User: The target is a VapC family toxin of a type II toxin-antitoxin system from Nostocaceae.

Target sequence: MAVYFLDSSALVKRYVAEIGSAWVVSLFDPTLKNHVFIAAITSVEITAAISRRFRGGSISSTDATTVYYQLRNDIQSEYQVLEITDSIINSGMALAEKYGLRGYDAVQYSCW

Starting minibinder: DIEEEIDEAIEEAMDLIEEEADDDDDDDGDYAFVLVLEFDENGNPKIHVPKPFKSKSSSVSKHHAFLRFILLAALAVEYLKNQ

Backbone model:
């Protein structure tokens, strides 16, 4: 049993066959009893991602309708949906500051 | 301990973003990140970041991919605080 946190680009692979779908689908084997968490806004992002694939011709309109229904059912019954609270925002801001300065700012203050 | 696991996960994600960029000099796709939280036999949290798969037909920058992973890390922190 493990706890998984997925972004929209990862979770969409459960609904639209593309590179990585087999691995993503395997997480939902009921014998594994994994717990999948997503942010509340991720449900909107996944819906938009499915629509983009429909418009791009990767899936038919009938398949898109089926996928939207399945997604809504999974959100209500399978996924743990987390609201974006002030605590989560503050933690994210702190992490972004810490690693944004360390990861993307190579300018040396000593050059001043 | 939890801070150490989060720090290691973020460092791993940063390394993975840099490695995936080797296919092109610029970002050429959207990263599909997953953060995995497991507990060992003693109940200690362990965090792992699987190698990401690129999404089809996306122009998401590596900065956007990093920020999306930061959200995943923030969710994991919140989950662990409520244990």
């Amino acid at each position: 049993m493990a706890v998984y946190f997925l972004d929209s680009s990862a979770l969409v692979k459960r609904y639209v066959a593309e590179i990585g779908s087999a691995w993503v689908v395997s997480l939902f084997d009921p014998t594994l009893k994994n717990h999948v968490f997503i942010a509340a806004i991720t449900s909107v992002e996944i819906t938009a991602a499915i629509s983009r694939r429909f418009r791009g011709g990767s899936i038919s309109s009938t398949d898109a309708t089926t996928v939207y229904y399945q997604l809504r059912n999974d959100i209500q019954s399978e996924y743990q949906v987390l609201e974006i609270t002030d605590s989560i925002i503050n933690s994210g801001m702190a992490l972004a500051e810490k690693y944004g300065l360390r990861g993307y700012d190579a300018v040396q203050y000593s050059c001043w | 301990d939890i801070e150490e696991e989060i720090d290691e996960a973020i460092e791993e994600a940063m390394d993975l973003i840099e490695e995936e960029a080797d296919d092109d000099d610029d970002d050429d796709g959207d990263y599909a990140f997953v953060l995995v939280l497991e507990f060992d036999e003693n109940g200690n949290p362990k965090i792992h970041v699987p190698k990401p798969f690129k999404s089809k037909s996306s122009s998401v920058s590596k900065h956007h991919a990093f920020l999306r992973f930061i959200l995943l890390a923030a969710l994991a922190v919140e989950y662990l605080k409520n244990q």

Reply: All structures and binding outcomes here are computed predictions, with no measured affinities behind them.

User: What happens with Phe33Lys and Tyr79Ser in the binder?

Reply: Predicted affinity is far lower, and the mutant cannot be placed reliably on the target. In the starting design, which remains the baseline, Phe33 in the first strand hydrogen-bonds through its backbone to target Asp7. Tyr79, in the second helix, rests against target Val3, Phe5 and Phe37. Serine is too small to cover that hydrophobic patch, and lysine may unsettle the strand, but their effects cannot be separated.

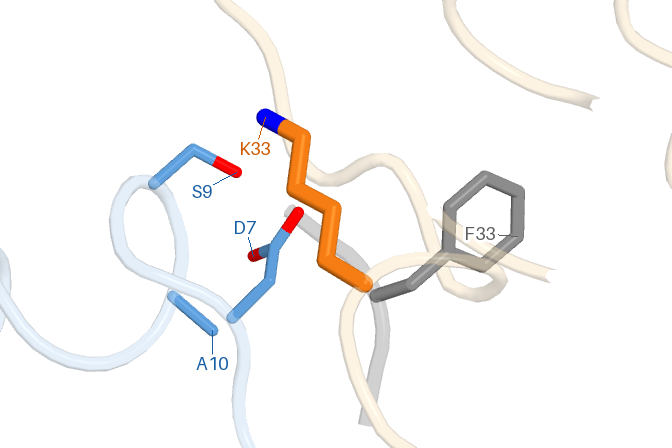
Phe33Lys beside target Asp7, Ser9 and Ala10, with the old side chain gray, the new one orange and target residues blue. These views use one predicted model apiece and draw its polar contacts as dashes; only those that persist from model to model count as bonds in the text.

User: How about Ile6Glu, Asp30Thr, Lys62Tyr and Ile70Met?

Reply: This mutant is inferior by the score and is dropped. In the first helix, Glu6 gives up isoleucine's contact with target Leu95, while the loop residue Thr30 loses aspartate's hydrogen bond to target Ser9. Tyr62 only grazes target Gly103, and Met70 trades target Gly92 for Tyr99. New salt bridges to target Arg102 apparently fail to offset the losses.

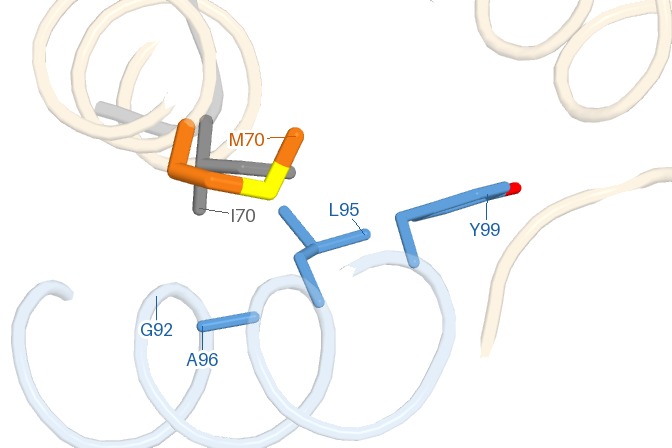
Ile70Met with target Gly92, Leu95, Ala96 and Tyr99.

User: And Tyr31Phe, Phe33Leu, Leu37Asp and Arg68Ala together?

Reply: The result is far inferior by the score, with no dependable bound arrangement, so the baseline stays. Leu37 pairs its backbone with target Val3 and lies against Val3 and Phe5, a greasy setting where aspartate's charge is probably costly. Alanine cannot reproduce Arg68's salt bridge to target Asp7 or its hydrogen bond to Ser9. The two milder substitutions, at a lightly touching loop residue and a backbone-bonded strand residue, could also contribute.

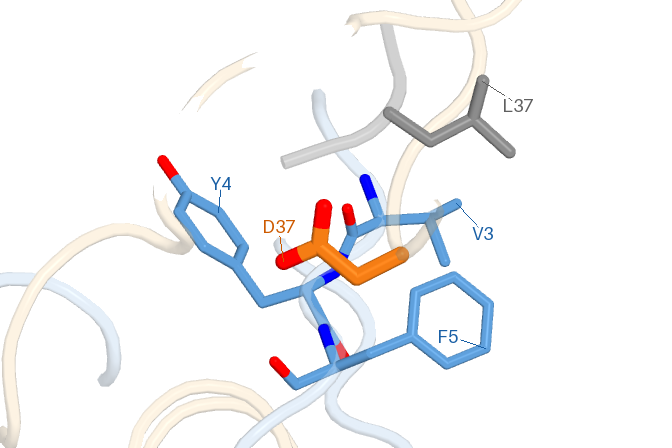
Leu37Asp, laid onto the earlier design's pose, with target Val3, Tyr4 and Phe5.

User: What do Leu37Val and Lys81Arg do?

Reply: Predicted affinity is about the same, and neither is kept. Val37 retains the backbone bond to target Val3 and the contact with Phe5, though it no longer packs against Val3. A smaller hydrophobic residue thus seems tolerable. Near the end of the second helix, Arg81 hydrogen-bonds to target Ser91 where lysine reached Ser87.

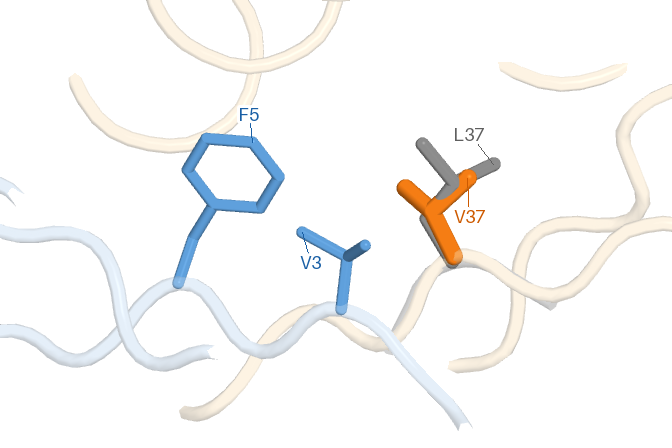
Leu37Val with target Val3 and Phe5.

User: What about Val36Lys, Pro52Leu, Leu67Ala and Ala73Leu?

Reply: Predicted affinity is higher, and this mutant becomes the baseline. In the second helix, Leu73 settles against target Leu95, which alanine hardly reached. Lys36 keeps the strand's contact with target Tyr4 and extends to Ala2. Position 52 has no lasting target contact either way, and Ala67 gives up only a faint one with target Ala96. Better hydrophobic coverage of Leu95 is a plausible explanation, though no substitution is tested alone.

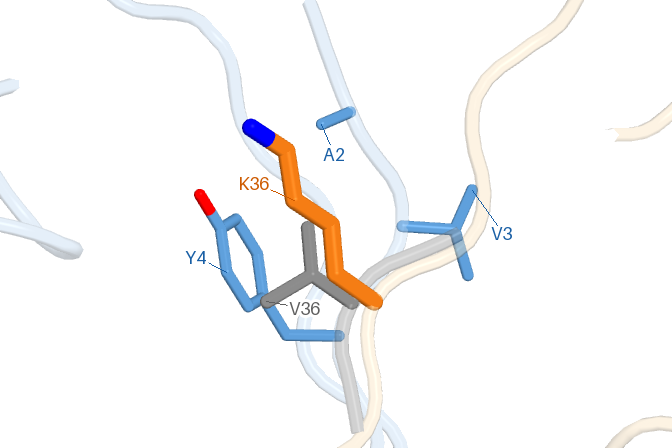
Val36Lys with target Ala2, Val3 and Tyr4.

User: How does Ala32Val with Lys36Glu compare?

Reply: It is level with the baseline by the score and is not adopted. Val32 sits against target Ser9 and Ala10 just as alanine does. Glu36 preserves the contacts with target Ala2 and Tyr4 and adds a hydrogen bond to Tyr4. Tolerating a charge reversal suggests that position 36 does not rely on a positive charge.

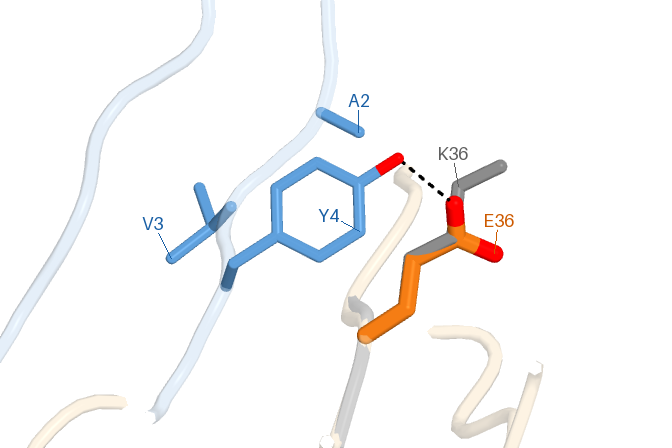
Lys36Glu with target Ala2, Val3 and Tyr4.

User: What comes of Ala21Leu and Arg68Trp?

Reply: Predicted affinity is lower, so both are discarded. Tryptophan only brushes target Asp7 and Glu45, forfeiting arginine's salt bridge to Asp7 and hydrogen bond to Ser9. A bulky neutral ring seems a poor partner for this acidic spot. The loop residue Leu21 also loses alanine's contact with target Ser110, which may share the blame.

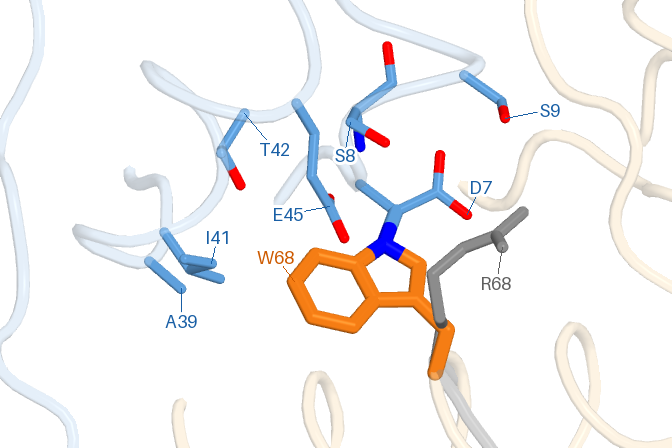
Arg68Trp with target residues including Asp7, Ser9 and Glu45.

User: And Glu3Thr with Lys81Arg?

Reply: The score shows no real difference, and the baseline stands. Both positions are peripheral in this model. Thr3 skims target Lys98 and Tyr99 where glutamate skimmed Lys98, and either basic residue at position 81 makes only glancing contact with target Ser91.

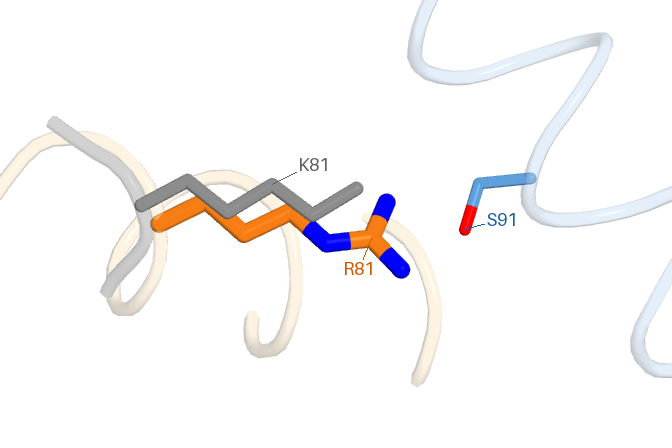
Lys81Arg with target Ser91.

User: What is the effect of Ile10Gly and Pro50Phe?

Reply: The mutant is inferior by the score and is set aside. Glycine removes the side chain that Ile10 lays against target Tyr99, and it tends to destabilize helices. Phe50 meets target Trp23 as proline does, but lacks proline's restraint on the loop. The binder's Ile6 and Lys51 also lose contact with those two aromatics, respectively, so either site could be responsible.

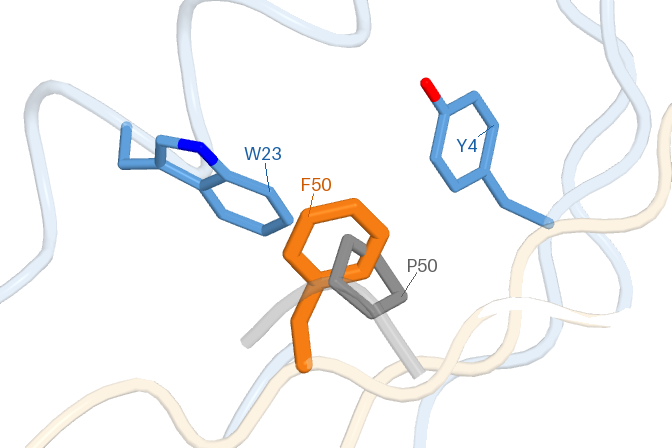
Pro50Phe with target Tyr4 and Trp23.

User: How do Val34Ile and Ala74Tyr fare?

Reply: They give lower predicted affinity and are not carried forward. Ile34 still touches target Leu6 and Trp23 but exchanges Tyr4 for Ala10. Tyr74 spreads from target Ser91 onto Gly92 and Leu95, while the neighboring binder residue Leu75 loses target Ile88. The extra bulk may disturb a close fit, although the contacts do not settle the cause.

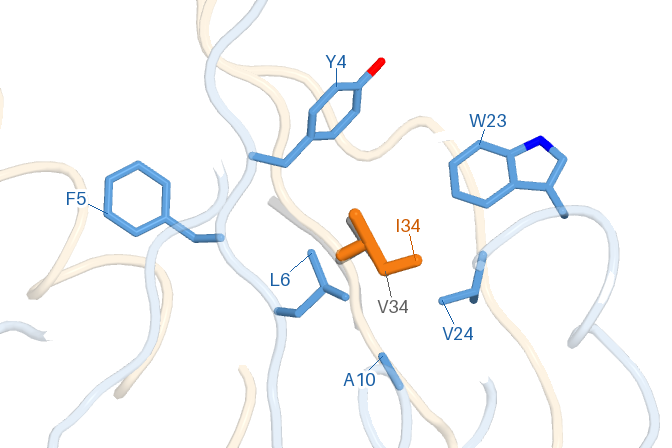
Val34Ile with target residues including Tyr4, Leu6, Ala10 and Trp23.

User: What about Ser55Pro and Leu75Met?

Reply: This pair is superior by the score and forms the new baseline. Met75, in the second helix, retains leucine's contacts with target Phe5, Leu82 and Ile88 and adds Ile38, Ala39 and Ile84. Its long, flexible side chain appears to fill this hydrophobic pocket more completely. Position 55 stays clear of the target, though proline might help by stiffening its loop.

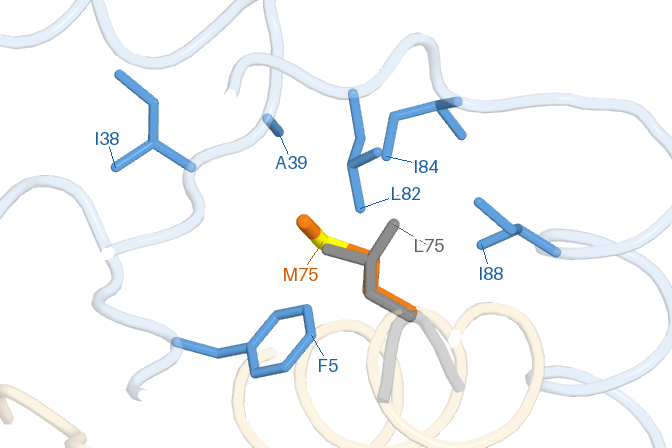
Leu75Met with target Phe5, Ile38, Ala39, Leu82, Ile84 and Ile88.

User: What happens with Phe33Ile and Arg68Lys?

Reply: Predicted affinity is higher again, and both join the baseline. Ile33 preserves the backbone hydrogen bonds to target Asp7, and its branched side chain generally suits strands. Lys68 keeps the salt bridge to Asp7 and lies closely against it, while giving up the bond to target Ser9. The binder's Leu35 and Leu72 gain contacts with target Phe5 and Asp7, respectively, suggesting a snugger fit that neither substitution can claim alone.

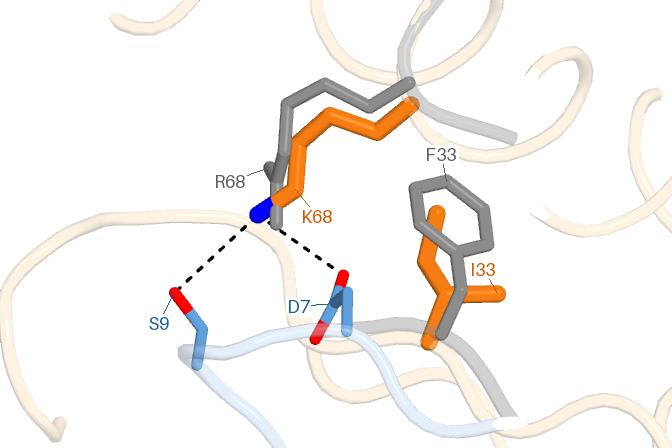
Phe33Ile and Arg68Lys with target Asp7 and Ser9.

User: And Glu11Asp with Leu37Val?

Reply: Predicted affinity is essentially unchanged, so they are left out. Asp11 in the first helix forms a salt bridge with target Arg102, where glutamate has no stable partner. Val37 again keeps its backbone pairing but loses packing against target Val3. These effects may cancel, or both may be small.

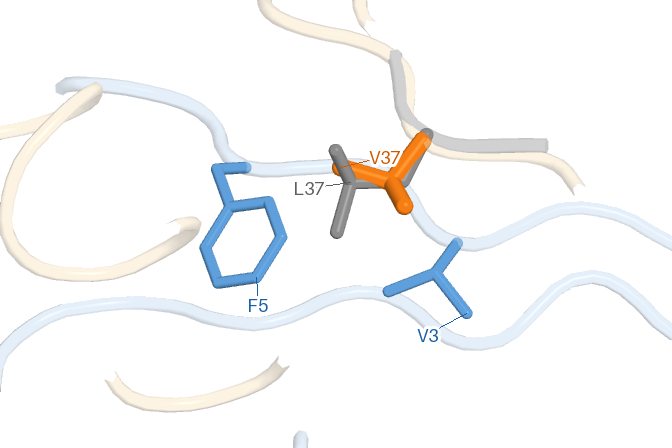
Leu37Val with target Val3 and Phe5.

User: How about Ser58Asp and Ala76Val?

Reply: The mutant ties with the baseline by the score and does not replace it. Loop position 58 has no persistent target contact with either residue. Val76 touches target Phe5 as alanine does, but the binder's Leu35 loses Phe5 and its Tyr79 loses target Val3, while its Glu78 gains contacts. The packing seems to be redistributed without net benefit.

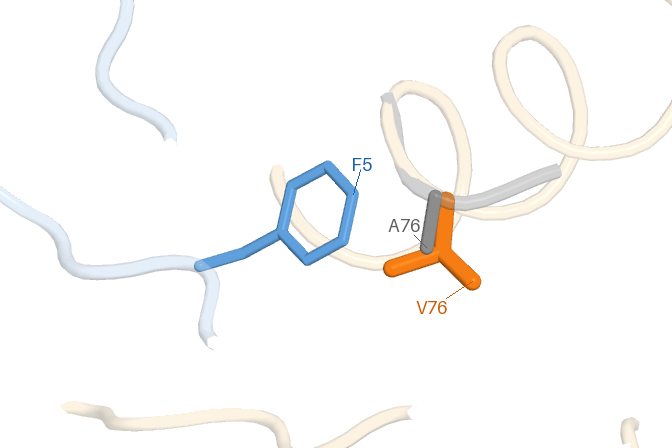
Ala76Val with target Phe5.

User: What do Asp26Asn and Leu37Val give?

Reply: There is no appreciable change in predicted affinity, and the baseline holds. The loop residue Asn26 hydrogen-bonds to target Lys13, whereas aspartate just grazes target Ile19. Val37 behaves as before, and the binder's Phe53 slips off target Trp23 and Val24. A bond on an exposed loop competes with water, so it may be worth little.

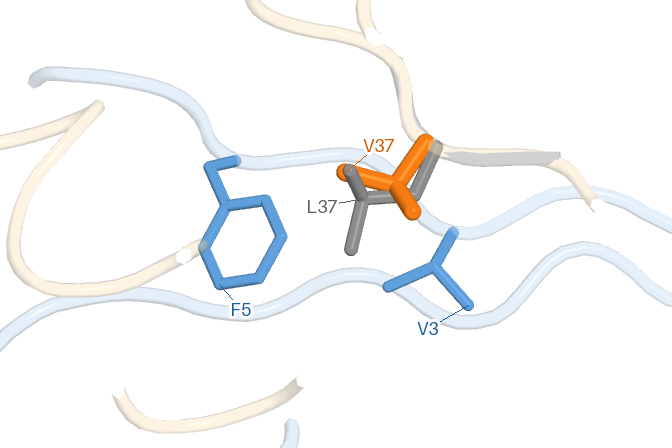
Leu37Val with target Val3 and Phe5.

User: What about Glu3Ile and Asp27Glu?

Reply: By the score the two designs are comparable, and neither substitution is retained. Ile3 gives up the salt bridge that Glu3 makes with target Lys98 in the current baseline. Glu27 loses aspartate's fleeting loop contacts with target Glu18 and Arg53. These interactions at the rim appear dispensable.

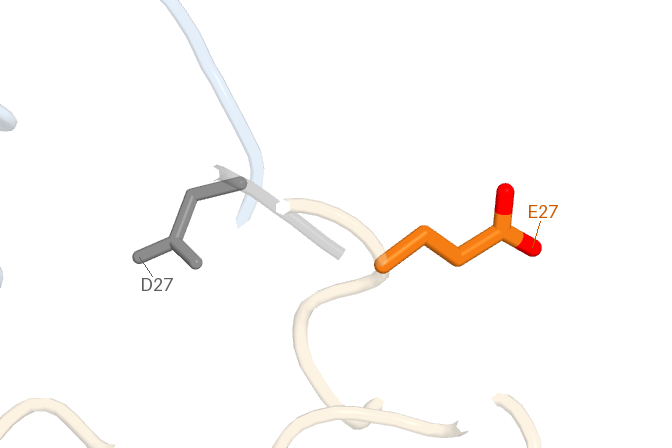
Asp27Glu, with the old binder laid onto the new pose and no target residue close enough to draw.

User: How does Leu35Ile with Phe66Leu turn out?

Reply: Predicted affinity stays about where it is, and the baseline is kept. Ile35 holds the backbone bond to target Phe5 but stops packing against it. In the second helix, Leu66 touches target Tyr104 instead of phenylalanine's partners, Tyr99 and Gly100. New contacts from the binder's Glu11 and Met14 to target Arg102 may compensate.

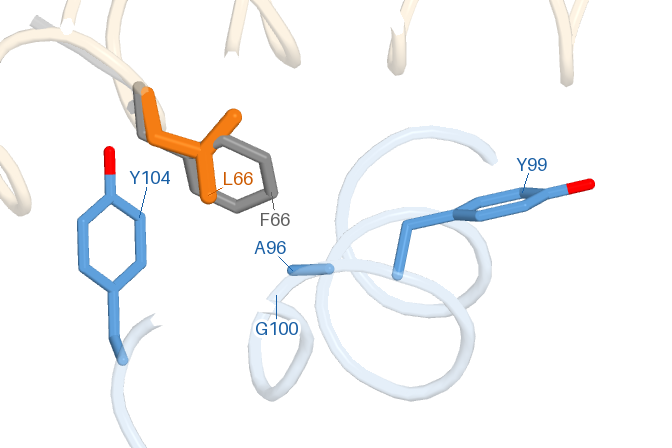
Phe66Leu with target Ala96, Tyr99, Gly100 and Tyr104.

User: And Asp7Met with Phe53Met?

Reply: This mutant is roughly equal by the score and is not taken up. The binder's Met7 still leans on target Tyr99, but loses aspartate's hydrogen bond to it and the salt bridge to target Arg102. In the third strand, Met53 touches only target Lys13, whereas phenylalanine also covers Gly20, Trp23 and Val24. The contacts do not explain why these losses cost so little.

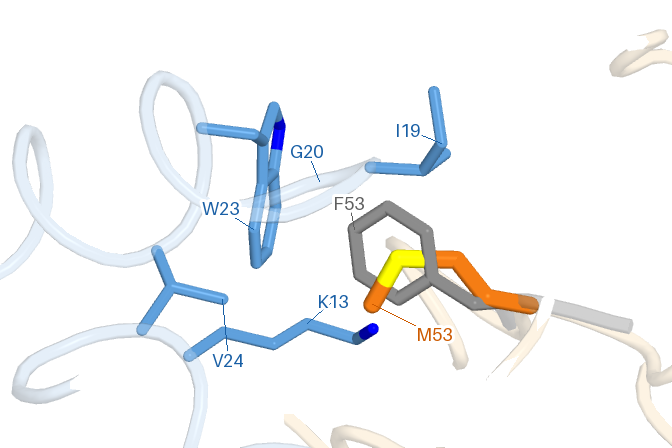
Phe53Met with target Lys13, Ile19, Gly20, Trp23 and Val24.

User: What follows from Met14Gln and Glu78Gln?

Reply: Predicted affinity is much the same, leaving the baseline in place. Gln78 reproduces glutamate's hydrogen bond to target Ser87 and its contact with Ile88, so the charge seems unnecessary. In the first helix, Gln14 loses methionine's contact with target Gly103 and only brushes Tyr99.

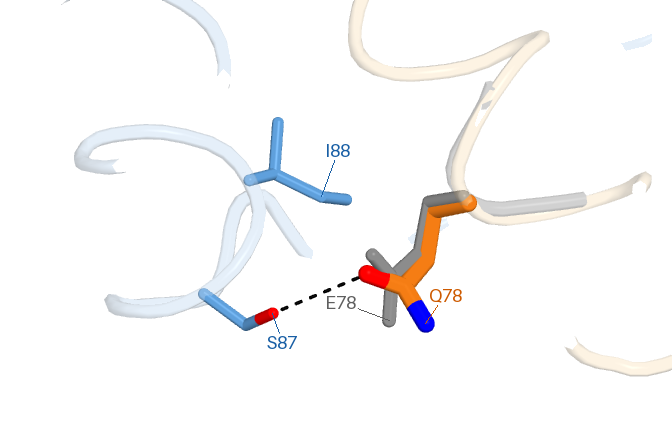
Glu78Gln with target Ser87 and Ile88.

User: Which design is best overall, and what does this target want from a binder?

Reply: The best design carries Phe33Ile, Val36Lys, Pro52Leu, Ser55Pro, Leu67Ala, Arg68Lys, Ala73Leu and Leu75Met. Its predicted affinity is far higher than the starting design's, and its interface is modelled with confidence.

Final sequence: DIEEEIDEAIEEAMDLIEEEADDDDDDDGDYAIVLKLEFDENGNPKIHVPKLFKPKSSSVSKHHAFAKFILLLAMAVEYLKNQ

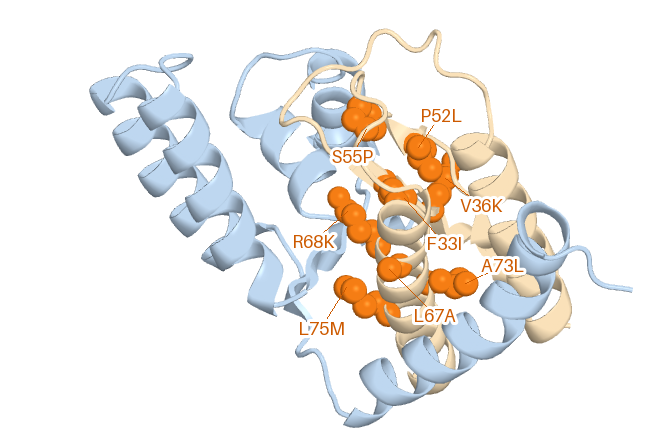
The whole final complex, with the target pale blue, the binder pale orange and the side chains that differ from the start as orange spheres.

The predictions favor a binder strand whose positions 33, 35 and 37 pair through the backbone with target Asp7, Phe5 and Val3. Hydrophobic side chains suit these positions, with isoleucine at 33 and leucine or valine at 37. Position 36 accepts either charge.

Alongside the strand, they favor a helix with a broad hydrophobic face: Met75 in the pocket around target Phe5, Leu82 and Ile88, Tyr79 over target Val3, Phe5 and Phe37, and Ile70 and Leu73 against target Leu95. A positive residue at 68, lysine in the best design, complements target Asp7. The binder's Ile6 and Ile10 cover target Tyr99, and its Val34 and Pro50 meet target Trp23. Polar contacts gained or lost at the rim generally make little difference.

Because the substitutions come in groups, the warnings are inferences. The predictions argue against charge at binder positions 6, 33 and 37, shrinking Ile10 or Tyr79, removing the positive charge at 68, and adding bulk at 34, 50 or 74.